The target is a DUF488 family protein from Eubacterium, possibly a single domain of it.

Target sequence: MMIETKRIYEPKNIMDGYRVLVDSYWPRGFTHSSANVDIWKKELAPSKELIRRFHSGKDSYESFKSQYLEELKNNQAVKTFLSDLKKRLKEENVTLIYSANNKEQNQAVILADYLNTILFQKNKAPRAA

Starting minibinder sequence: NNTPGELEIYRIMMRIMREAAGKGSPEELQSRALEAVAKIRSRFSRADAESALRQMAESLGKKDPALRKKMEDKVDAFLAQ

Every structure and binding effect described here is a computed prediction, not a measurement.

The first round tests E58A in the binder's third helix, where the glutamate hydrogen-bonds to target N13. The predicted consequence is essentially preserved binding. Alanine cannot make that bond and only grazes N13, so the bond seems to contribute little, perhaps because water can serve both partners about as well. The starting design remains the current lead.

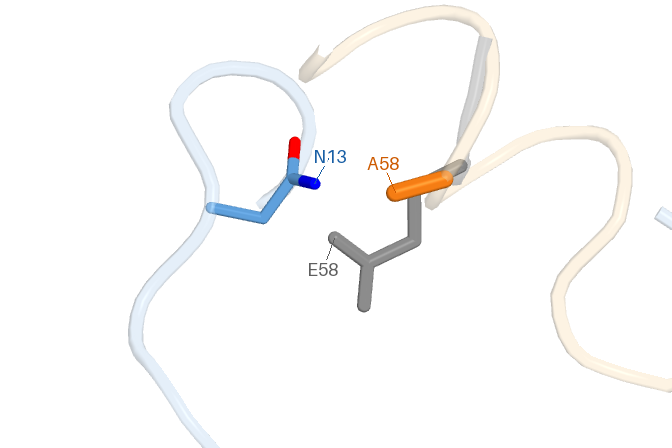
E58A beside target N13, with the old side chain in gray, the new one in orange and the target in blue. The close-ups each come from a single predicted structure, whose polar contacts are dashed; the description keeps to bonds found in a majority of the models.

Round 2 tries Y10L in the first helix, where the tyrosine rests against target I14 and M15. In this variant, the binder's predicted hold on the target is weaker. No reliable bound arrangement emerges, so the new contacts are unknown. Leucine is hydrophobic too, which suggests that the site needs something more, such as tyrosine's broad ring or its hydroxyl. Y10 stays.

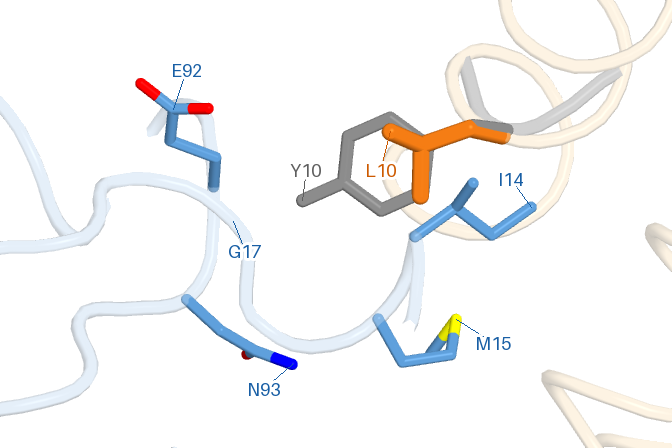
Y10L with target I14, M15, G17, E92 and N93.

Round 3 makes Q55L in the third helix. The glutamine lies against target N13 and I14, hydrogen-bonding to N13 through its own backbone and to the backbone of I14 through its side chain. The predicted effect on binding is strongly detrimental, and the variant cannot be placed on the target with confidence. Leucine has no amide to offer and may leave a target backbone group covered but unpaired. Q55 is retained.

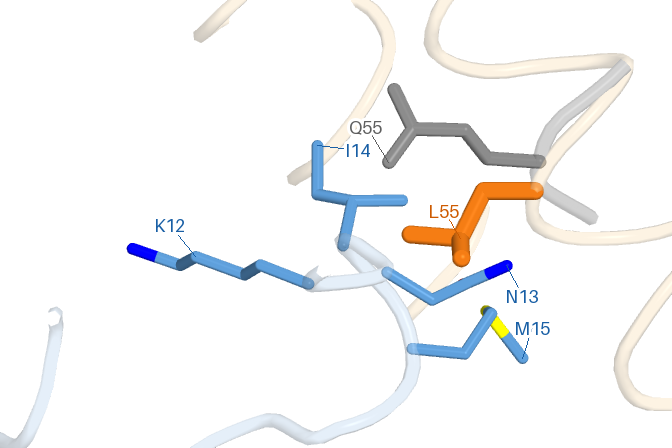
Q55L, laid onto the earlier design's pose, with target K12, N13, I14 and M15.

Round 4 introduces Q30F in the second helix, at a position with no consistent target contact. The predicted binding outlook is positive, and the variant becomes the current lead. F30 also stays clear of the target, but the interface shifts: binder R18 gains hydrogen bonds to target N93 and the L89 backbone, and binder L60 meets target M15. Meanwhile binder M14 loses target N93, and binder M17 loses target M15. The ring may adjust how the binder's helices fit together, though these exchanges do not establish a cause.

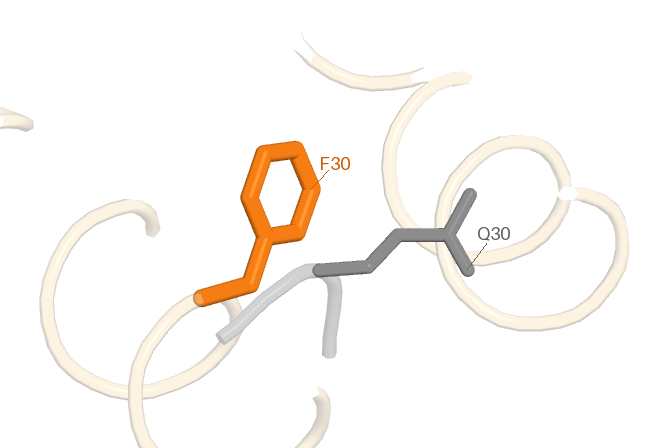
Q30F, with no target residue near enough to draw.

Round 5 tests L60F in the third helix, where the leucine now touches target M15. The expected consequence is little change in binding. Phenylalanine makes the same contact, so the flexible methionine appears to accept either an aliphatic or an aromatic neighbor, with no reward for extra bulk. The current lead keeps L60.

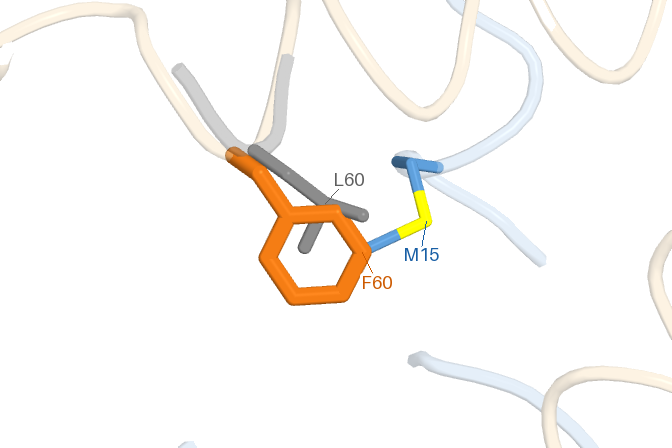
L60F beside target M15.

Round 6 brings N2Y to the binder's N-terminal loop, where the asparagine leans on target I14. In this variant, the modelled hold on the target is stronger. Y2 keeps that contact, extends to target K12 and hydrogen-bonds to the backbone of N13 and I14, while binder L7 loses touch with I14. Tyrosine probably suits this stretch because it combines a ring that can cover nonpolar carbons with a hydroxyl that can pair with exposed backbone. N2Y joins Q30F in the current lead.

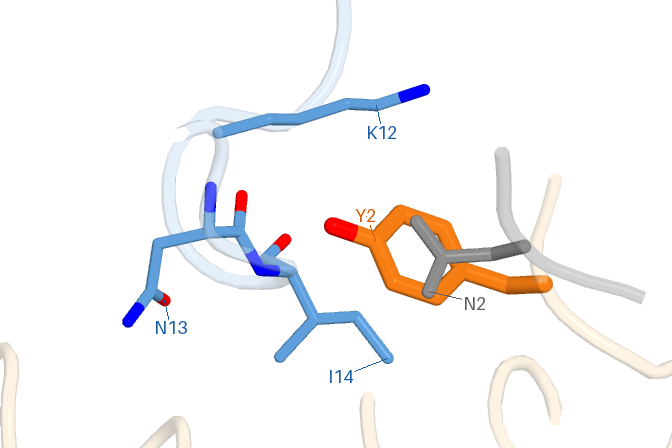
N2Y with target K12, N13 and I14.

Round 7 tries E6P near the start of the first helix, where the glutamate only brushes target I14. The computed effect on binding is severely detrimental, with no dependable pose for the complex. So slight a contact hardly explains the loss. Glutamate's negative charge often stabilizes the beginning of a helix, and removing it may unsettle the segment between binder Y2 and Y10. Proline's rigid backbone could add to the problem. E6 stays.

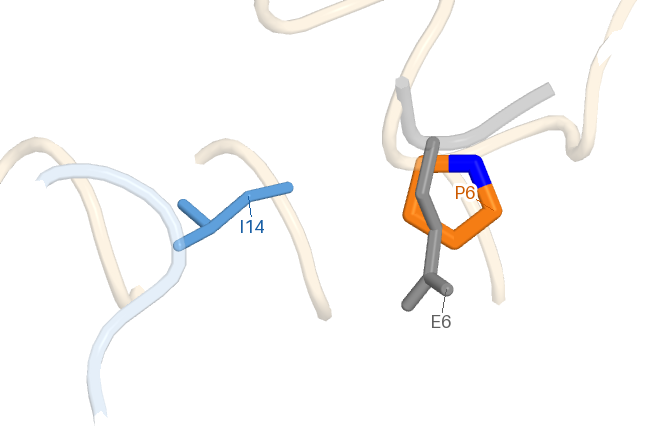
E6P beside target I14.

Round 8 applies Q55L to the current lead, in which the glutamine still hydrogen-bonds to target N13 and the I14 backbone and sits against I14. The predicted binding outlook is strongly negative, and again the variant has no trustworthy placement. Q30F and N2Y apparently cannot make up for whatever glutamine supplies here, even with Y2 bonding to the same stretch of backbone. The mutation is dropped.

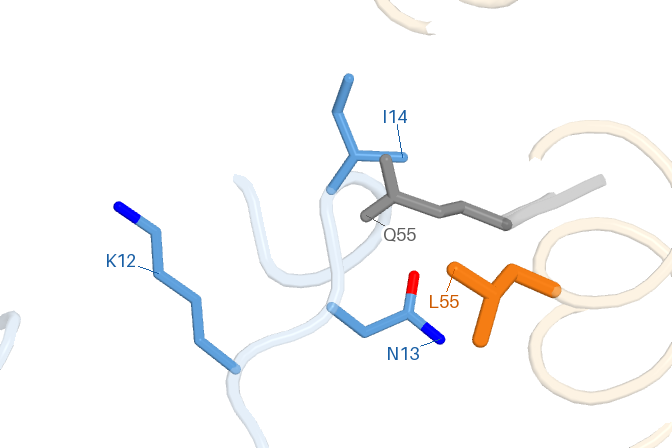
Q55L with target K12, N13 and I14.

Round 9 makes R18D in the first helix. In the current lead, the arginine touches target M1 and E92 and hydrogen-bonds to target N93. The predicted consequence is roughly preserved binding. D18 gives up E92 and N93 but stays against M1 and hydrogen-bonds to its backbone. Tolerance of a shorter, oppositely charged side chain suggests that this position depends on no particular partner. R18 remains.

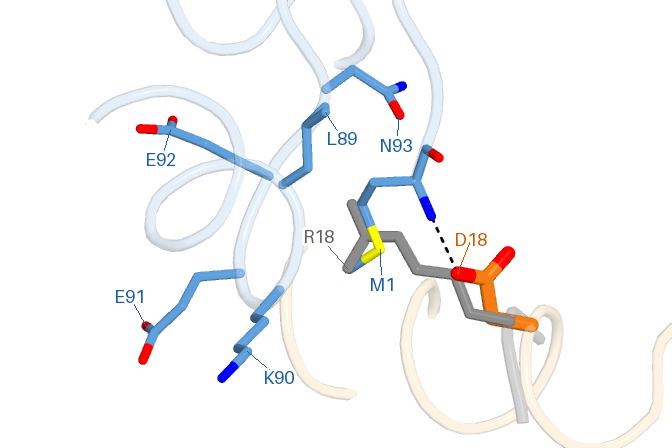
R18D with target M1, L89, K90, E91, E92 and N93.

Round 10 tests R43E in the second helix, where the arginine has no lasting contact with the target. In this variant, the binder's hold is predicted to be stronger, and it becomes the current lead. E43 makes no steady contact either. Elsewhere, binder M13 meets target M15 and binder M14 settles against target E92 and N93, while binder R18 loses its bond to N93. The charge reversal may act through the binder's own electrostatics or the seating of its first helix, but any such link is indirect.

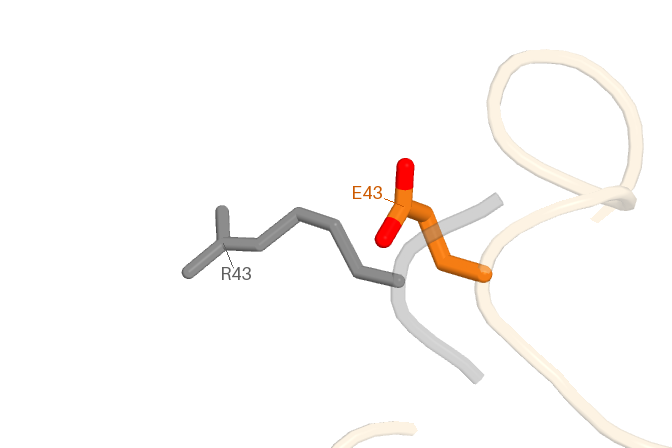
R43E, with no target residue within drawing range.

Round 11 introduces L29D, also in the second helix and without steady target contact. The modelled effect on binding is detrimental. D29 stays off the target, yet the new contacts of binder M13 and M14 from the previous round disappear, and binder R18 returns to target M1 and N93. Replacing a helix-friendly hydrophobic residue with a charged, poor helix former plausibly disturbs the fold that positions those methionines. L29 is kept.

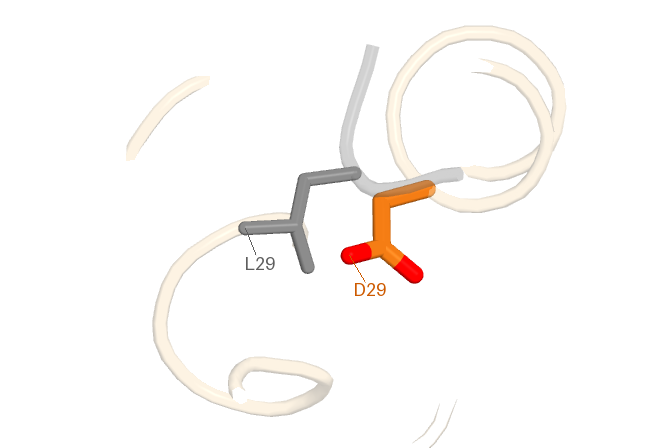
L29D, with no target residue close enough to show.

Round 12 tries S59D in the third helix, where the serine sits against target M15. The computed binding outlook is negative. D59 still touches M15 but brings its charge close to the like-charged target D16. Binder M13 loses target M15 and binder M14 loses target E92 and N93, while binder R18 picks up target M1, N93 and the L89 backbone. Repulsion from D16 is a likely cause, along with the cost of holding a charge against a nonpolar side chain. S59 stays.

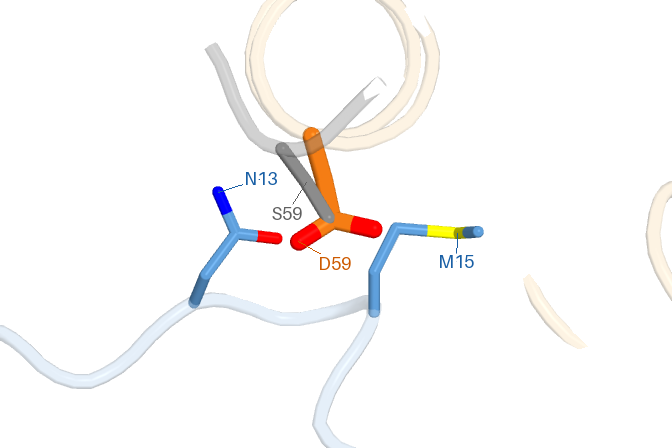
S59D with target N13 and M15.

Round 13 makes E6R, replacing the glutamate that skims target I14. The predicted consequence is greatly weakened binding, and no convincing bound pose is found. Arginine is normally comfortable in a helix, so proline's rigidity cannot be the whole explanation at this position. Both mutations remove the negative charge, which points tentatively to the acid itself. The current lead is unchanged.

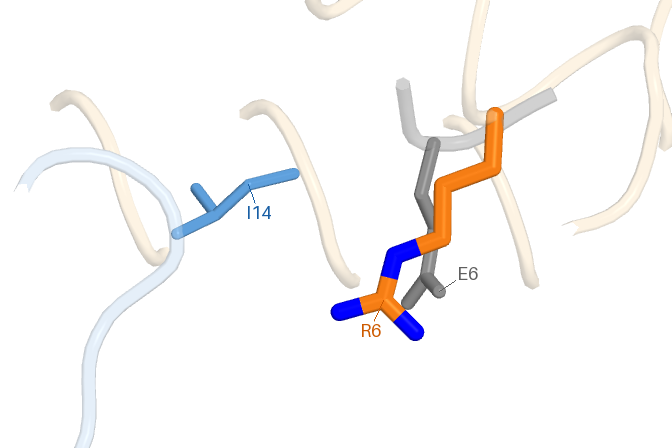
E6R, laid onto the earlier design's pose, beside target I14.

Round 14 tests Q55N, shortening the glutamine that lies against target I14 and hydrogen-bonds to its backbone and to N13. In this variant, the expected hold on the target is far weaker. N55 keeps those interactions and even adds contact and hydrogen bonding with N13, while binder M14 loses target E92. The contacts do not account for so large a drop. Taken with Q55L, the result suggests that both the amide and its reach matter. Q55 is retained.

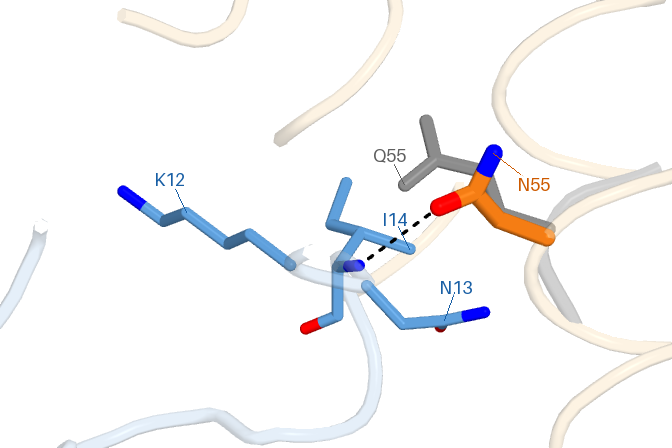
Q55N with target K12, N13 and I14.

Round 15 tries E6F, again at the glutamate that lightly touches target I14. The predicted effect on binding is strongly detrimental. F6 does make fuller contact with I14, binder Q55 moves against target N13, and binder K63 forms a salt bridge with target E4. However, binder Y2 loses target K12, and binder Y10 loses its contact with target E92 and its bond to the N93 backbone. The ring may displace the tyrosines, but the feature shared with E6P and E6R is loss of the acid. E6 stays.

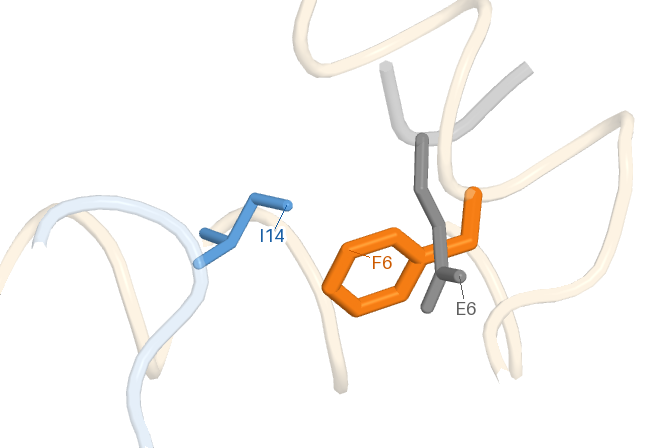
E6F beside target I14.

Round 16 introduces R18W, where the arginine now rests on target K90 and hydrogen-bonds to its backbone. The predicted binding outlook is neutral. W18 keeps the K90 contact without the bond, and binder M14 gains target E91. As with R18D, very different chemistry makes little difference, consistent with a forgiving position at the edge of the interface. The mutation is not carried forward.

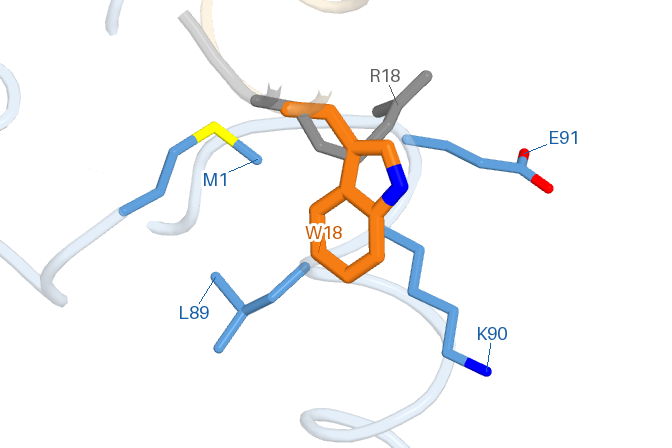
R18W with target M1, L89, K90 and E91.

The best design overall is the one from round 10, carrying N2Y+Q30F+R43E. It has a confidently modelled interface and is predicted to bind far better than the starting design.

Final sequence: NYTPGELEIYRIMMRIMREAAGKGSPEELFSRALEAVAKIRSEFSRADAESALRQMAESLGKKDPALRKKMEDKVDAFLAQ

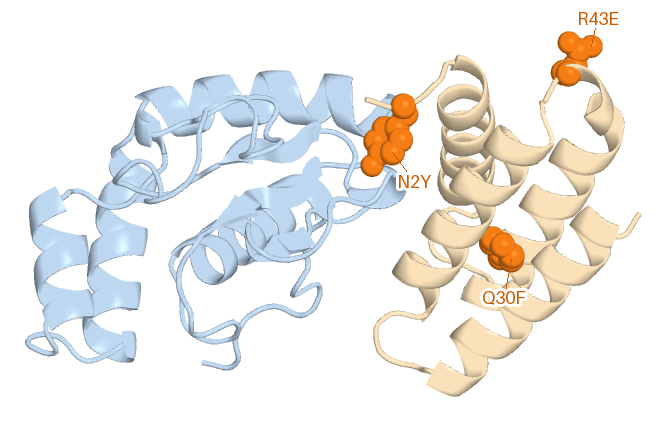
The whole final complex, with the target in pale blue, the binder in pale orange and the side chains that differ from the start as orange spheres.

The predictions favor a binder that surrounds target I14 and M15 with nonpolar surface while hydrogen-bonding to the backbone of N13 and I14. Binder Y2 and Q55 supply those bonds, with tyrosine preferred over asparagine at position 2 and glutamine strongly preferred over leucine or asparagine at 55. Position 10 favors tyrosine over leucine, spanning target I14, M15 and E92 and bonding to the N93 backbone. Binder M13, M14, M56, S59 and L60 enclose target M15, and M14 also reaches target M1, E92 and N93, although the binder's methionines are untested by mutation. Position 59 does better with a small, neutral serine than with an acid near target D16.

The models also favor keeping binder E6 despite its slight contact, since proline, arginine and phenylalanine all cost heavily there. Away from the interface, they favor F30 and E43 and disfavor aspartate at 29. Binder positions 18, 58 and 60 tolerate the mutations tried, but none of those brings a predicted gain in binding.